The target is a deoxyribonuclease from Branchiostoma.

Target sequence: MMLCSLILALSLSLNTLYSVDGLKIGAFNIQIFGTSKMAQPEIADMLVRICQRYDILLIQEVRDSTGTAIVDLLNRVNSAGHANYGMVISDRLGRTTSKEQYAFFYRTDVGLTVTSSYHYDDGNEALGTDTFEREPFIVRFSSSRTAVHDFVLVAIHTSPDHAVEEIQALDTVRESIVSRWRITDIMIMGDFNADCNYVRPSHWDSISLWTRYRTYDWLIGHDADTTVTSTNCAYDRIVVSGPTLKGSVLPHSASVYDFSRHLHCNCEAEAVSDHYPVEVDLL

Starting binder, the initial reference: MEEKVKKAMEKIKKNSKEWLKKNGIKSLDLEYDPEKNEVKAKLKKLDPDSKFDPKATLIADKDGKNILFLKIIDTKTGEVKNPLLVLV

This is the structural model for those sequences.
Amino acid sequence: MMLCSLILALSLSLNTLYSVDGLKIGAFNIQIFGTSKMAQPEIADMLVRICQRYDILLIQEVRDSTGTAIVDLLNRVNSAGHANYGMVISDRLGRTTSKEQYAFFYRTDVGLTVTSSYHYDDGNEALGTDTFEREPFIVRFSSSRTAVHDFVLVAIHTSPDHAVEEIQALDTVRESIVSRWRITDIMIMGDFNADCNYVRPSHWDSISLWTRYRTYDWLIGHDADTTVTSTNCAYDRIVVSGPTLKGSVLPHSASVYDFSRHLHCNCEAEAVSDHYPVEVDLL
Amino acid sequence: MEEKVKKAMEKIKKNSKEWLKKNGIKSLDLEYDPEKNEVKAKLKKLDPDSKFDPKATLIADKDGKNILFLKIIDTKTGEVKNPLLVLV
């Protein structure tokens, strides 16, 4: 009895020291992702290779009313035989006929599960105040691979014309998650449009997601270039809160992934997307 | 196709079993309609007041390769719990 208890205690300690392999998490705005893009073999092959880099990948700008393109991509990612991926996907979102979805691809063979998901709703429909063009998609993960075992990812693609207001509202979104789930380990990620003409230097003092610097770490800085084109803009961001999640971030791992430097395509990088993925490693 | 869908349905049932037990649900019943190419889901509940409803969706890619996607919806909160996806 005592010997079995001691062995169990040692095994649990050794597990935490040796079994933490970490996770690579990315967010990728794939410009106008749909059946047309998947019909181009060299582009589709690049997208598969990019997806396979990540243990969790947020894919934004899914524009396909048939729902077939994202399933095609998932099937190809899984056909390579390297890993097994699942998916959670949002409703088609937006105020116009030009709807988009958020999708998370995630490894199902590395101790990850999705425990809950929902779309943000401010609950104030009577006032006609729907702040977001495409309401955040909120997904809760359980992980046995990282120091943070229970964390939330929040997907966002802001409306460029209302980027300041939408980025400000993400602070409220985060507080609503804390209230609902009593969880503070929250990563907000995606295309914030958080630079250049959409968010100018004078705007930052009014954005509480930025000014609450004790709460939020912005892992992709204002000087980053997340665009594939000739512009130099830090549109895509990763913002973390909560002490366990912040402590799980591998220092210096947050970066822009220039897939054109690392992967060969018989295609132009801009044909794949006008954005690079942004990424971070969790331990 | 019908045999492949049935195999995917069995995999979904297997993979959901632990979660269902933790949440007071005896079993998940899945039914495939080959004429409509649809899967229907029902929960057999230990607690008749359980607020969980299942939804199963069979989604095809451009080549007709399917995925079977299961959602368990908490009708009180609107949250999706225990989402599962299986290749057909």

Every structure and effect described here is a model's prediction, untested by experiment.

What are the binder substitutions I67→T and E79→W likely to do to binding?

Prediction: Likely diminish it greatly. In the reference, I67 rests against target V71, while E79 hydrogen-bonds to target S116 and W181, packs against Y118 and W181, and forms a salt bridge with R180. Threonine offers less hydrophobic surface and tryptophan has no charge, so either could be responsible. The mutant cannot be placed reliably and is dropped.

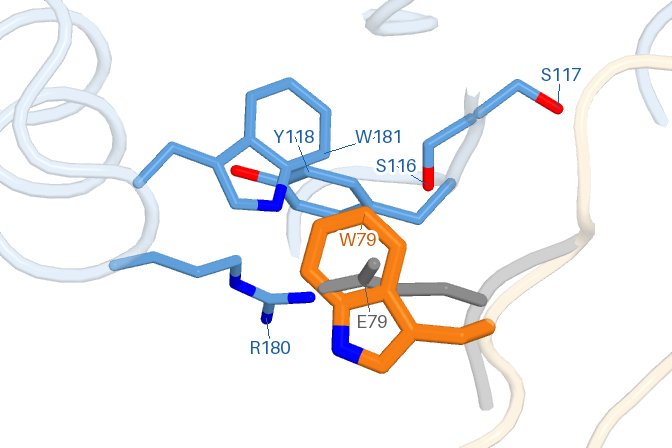
E79→W overlaid on the reference pose, with the old side chain gray, the new one orange, and target S116, Y118, R180 and W181 blue. In every panel, a dashed line is a polar contact in that particular model; the text follows the consensus of the predictions, so the two can differ.

What is the expected binding outcome of E79→I with K81→Q?

Prediction: Probably much diminished binding, so the reference stays. Binder K81 packs against and hydrogen-bonds to target S116. Glutamine might manage that, but isoleucine cannot reproduce E79's polar bonds. No dependable pose emerges to check either idea.

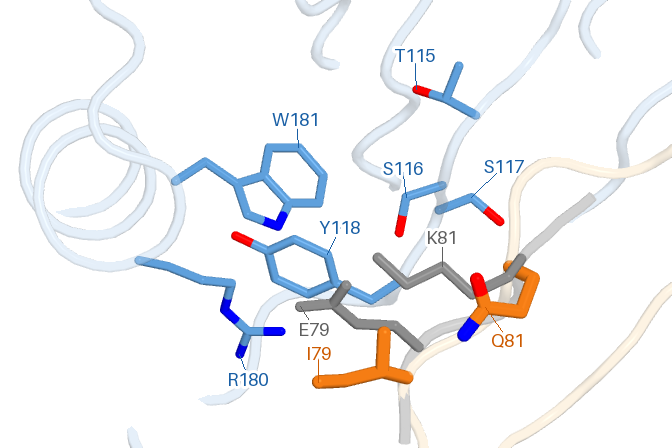
E79→I and K81→Q overlaid on the reference pose near target S116, R180 and W181.

Does A60→E with N66→A raise binding?

Prediction: It does, and this mutant becomes the reference. Binder position 60 goes from grazing target T68 and V71 to grazing only T68. Position 66, previously without steady contact, now brushes target N75, and binder K62 stops packing against target D72. These contacts do not explain the gain.

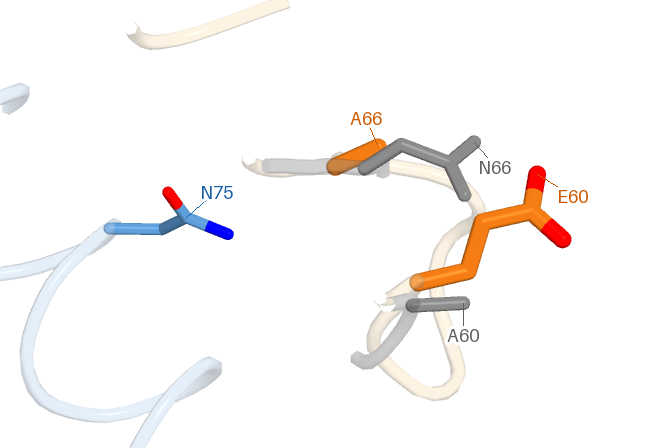
A60→E and N66→A, shown with target N75.

Is the effect of I67→V with E79→L on affinity positive, negative, or null?

Prediction: Strongly negative, and neither is kept. Valine only trims the side chain touching target V71, whereas leucine removes the carboxylate that pairs with target R180. The latter seems the harsher change, but the pose is too uncertain to tell.

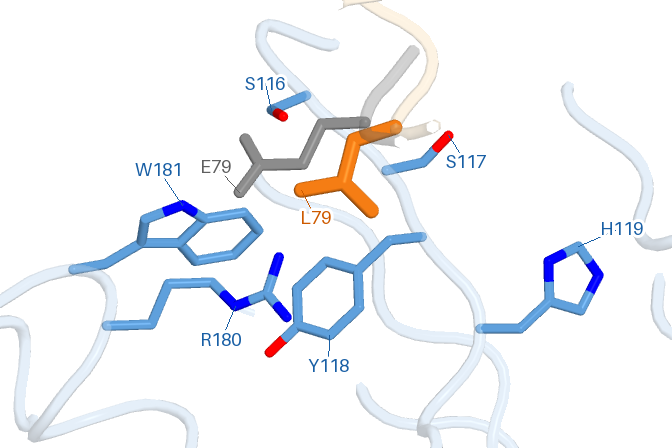
E79→L overlaid on the reference pose near target S116, Y118, R180 and W181.

Does the mutant carrying E79→G and P83→E gain or lose affinity for the target?

Prediction: It loses a great deal and is discarded. Glycine strips away E79's side chain. Binder P83 sits in a loop against target V88 and V114, a nonpolar patch that probably suits a charged glutamate poorly. The model finds no convincing placement.

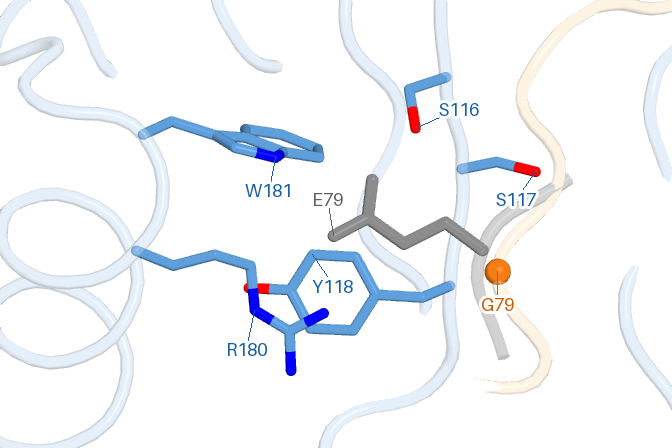
E79→G overlaid on the reference pose near target S116, Y118, R180 and W181.

What are K62→R and I67→Y likely to do to binding?

Prediction: Likely diminish it sharply, leaving the reference unchanged. Binder K62 lies near the positive target R76, and arginine preserves that like-charge pairing. Tyrosine may be too bulky where I67 meets target V71. Without a trustworthy pose, both remain guesses.

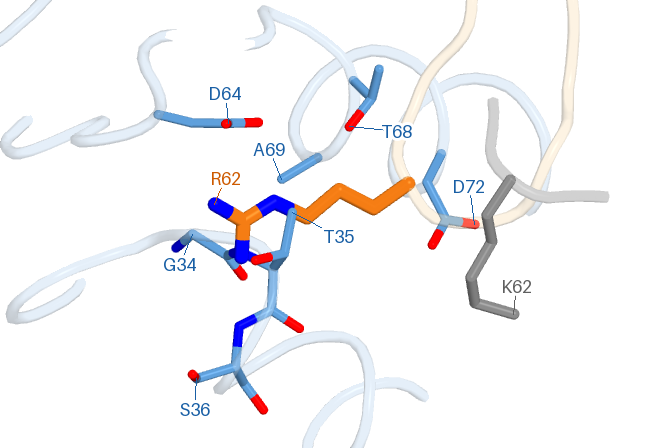
K62→R overlaid on the reference pose near target T68, A69 and D72.

What is the expected binding outcome of K65→L with E79→S?

Prediction: Probably far weaker binding, so both are set aside. Binder K65 leans on target N75, a polar neighbor to which leucine can offer no side-chain hydrogen bond. Serine is polar but uncharged, and probably too short to span E79's partners. The mutant's position is unresolved.

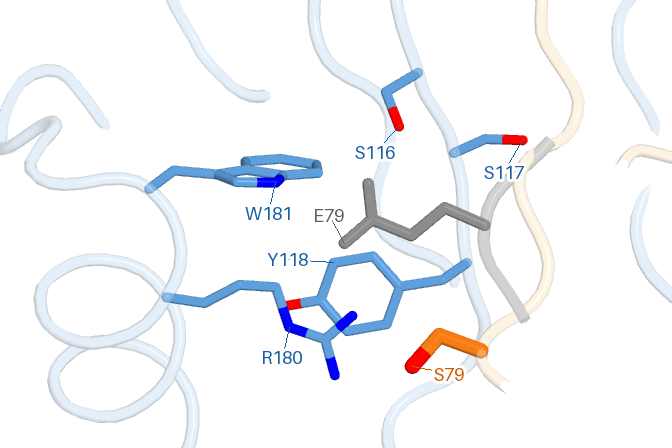
E79→S overlaid on the reference pose near target S116, Y118, R180 and W181.

Does K62→S with G78→K raise binding?

Prediction: It does, and both join the reference. In the binder's loop, K62 sat near target R76; S62 instead hydrogen-bonds to target D72 through backbone and side chain. Binder D63 is no longer close to the like charge of D72, and binder K65 gains a hydrogen bond to target S79. K78 merely skims target S117 and Y118, much as glycine skimmed S117. Trading repulsion for hydrogen bonds plausibly helps, though neither substitution is tried alone.

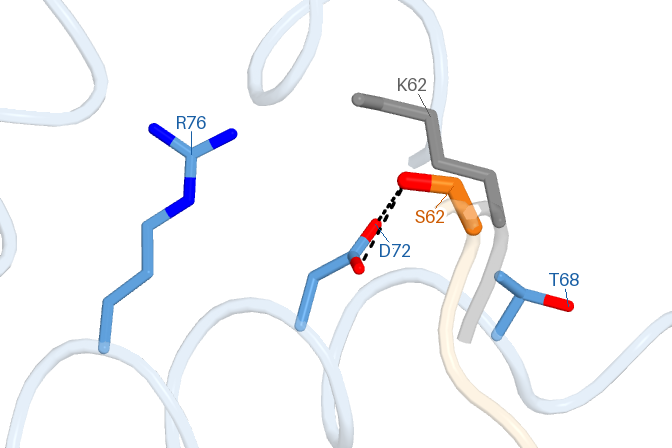
K62→S, shown with target T68, D72 and R76.

Is the effect of K81→S with L85→R on affinity positive, negative, or null?

Prediction: Heavily negative, and the reference stands. Binder L85 nestles against target L74 and M87, so arginine brings charge to a hydrophobic patch. Serine may also fall short of K81's contact with target S116. No reliable pose is available to distinguish these explanations.

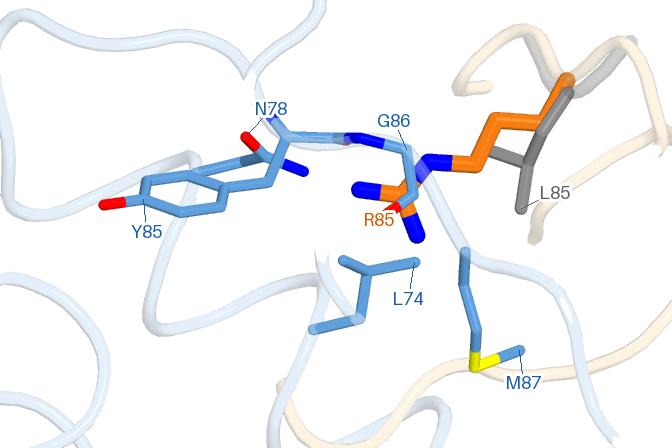
L85→R overlaid on the reference pose near target L74, N78 and M87.

Does the mutant carrying F69→M and L87→N gain or lose affinity?

Prediction: It gains affinity and becomes the reference. Binder F69 lightly touched target M87 and V88, and M69 lightly touches M87 and I89. Binder L87 packed against target N78, whereas N87 only grazes target N75. Binder K65 exchanges its bond to target S79 for packing against N75. These small rearrangements give no clear reason for the improvement.

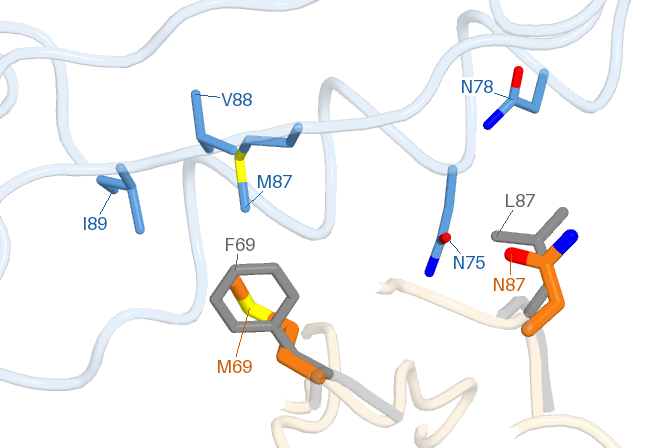
L87→N and F69→M, shown with target N75, N78, M87, V88 and I89.

What are K65→E and K81→D likely to do to binding?

Prediction: Likely diminish it considerably, and neither is retained. Binder K65 packed against target N75 and made a backbone hydrogen bond to it; E65 hardly reaches it. D81 gives up lysine's hydrogen bond and packing with target S116, just brushing S116 and T115. Shorter side chains, reversed charges, or both may be the cause.

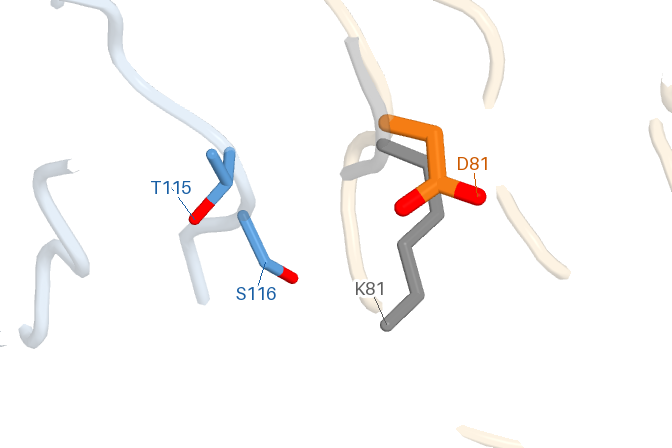
K81→D, shown with target T115 and S116.

What is the expected binding outcome of S62→H with E79→W?

Prediction: Probably severely diminished binding, so the reference holds. Histidine may not fit where S62 bonds to target D72, and tryptophan again removes the charge facing target R180. The model cannot settle on a pose.

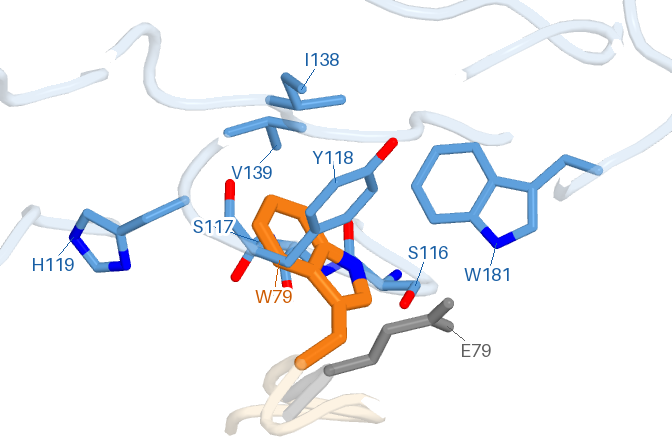
E79→W overlaid on the reference pose near target S116, Y118 and W181.

Does D61→R with S62→T raise binding?

Prediction: It doesn't; it lowers it greatly, and the mutant is dropped. Binder D61 packs against target V71 and D72 and hydrogen-bonds to N75, despite sharing D72's charge. Arginine might seem a better match, yet it only packs against V71 and N75. T62 has no steady contact despite its hydroxyl, and binder K65 loses its hold on N75. The hydrogen bonds here appear to matter more than relieving the repulsion.

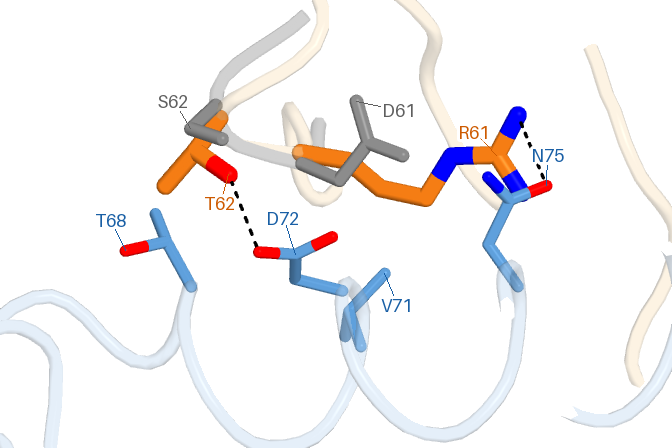
D61→R and S62→T, shown with target T68, V71, D72 and N75.

Is the effect of D61→Y with K78→L on affinity positive, negative, or null?

Prediction: Strongly negative, so neither is adopted. Y61 spreads across target T68, V71, D72 and N75 but lacks aspartate's hydrogen bond to N75. The binder shifts, breaking the bonds from its S62 to D72 and from its K65 backbone to N75. L78, like lysine, only skims target S117 and Y118. Broader packing apparently cannot replace the polar network.

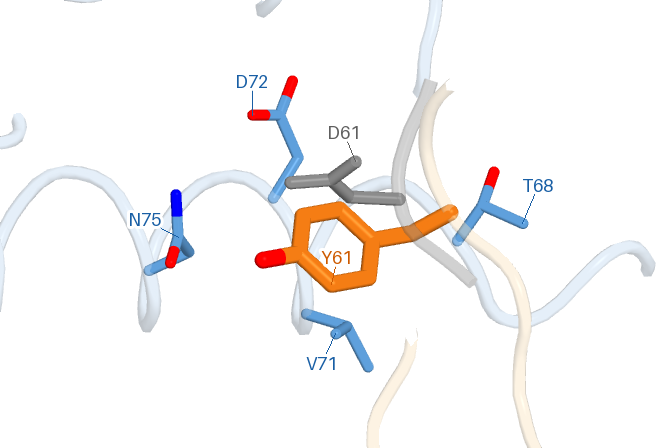
D61→Y, shown with target T68, V71, D72 and N75.

The best design carries A60→E, K62→S, N66→A, F69→M, G78→K and L87→N. It is predicted to bind far better than the start, with a confidently modelled interface.

Final binder: MEEKVKKAMEKIKKNSKEWLKKNGIKSLDLEYDPEKNEVKAKLKKLDPDSKFDPKATLIEDSDGKAILMLKIIDTKTKEVKNPLLVNV

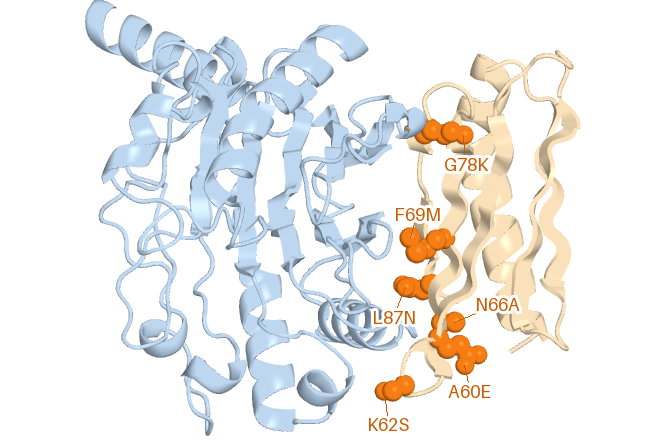
The final complex, with the target pale blue, the binder pale orange, and side chains that differ from the start as orange spheres.

Along the target's helix, the predictions favor binder I59 and I67 against V71, with D61, a small S62 and K65 hydrogen-bonding to D72 and N75. Along the target's strand, they favor backbone bonds from binder V80 and N82 to T115, S116 and S117, with the long K81 against S116. They also favor glutamate at binder position 79, linking target S116, Y118, R180 and W181; every mutant that replaces it fares far worse. Nonpolar binder P83 and L85 cover target V88, V114, L74 and M87.

The predictions argue against losing E79's carboxylate, replacing I67, putting bulk at 61 or 62, making 65 and 81 acidic, or adding charge at 83 or 85. Since substitutions always come in pairs, each of these individual preferences is an inference.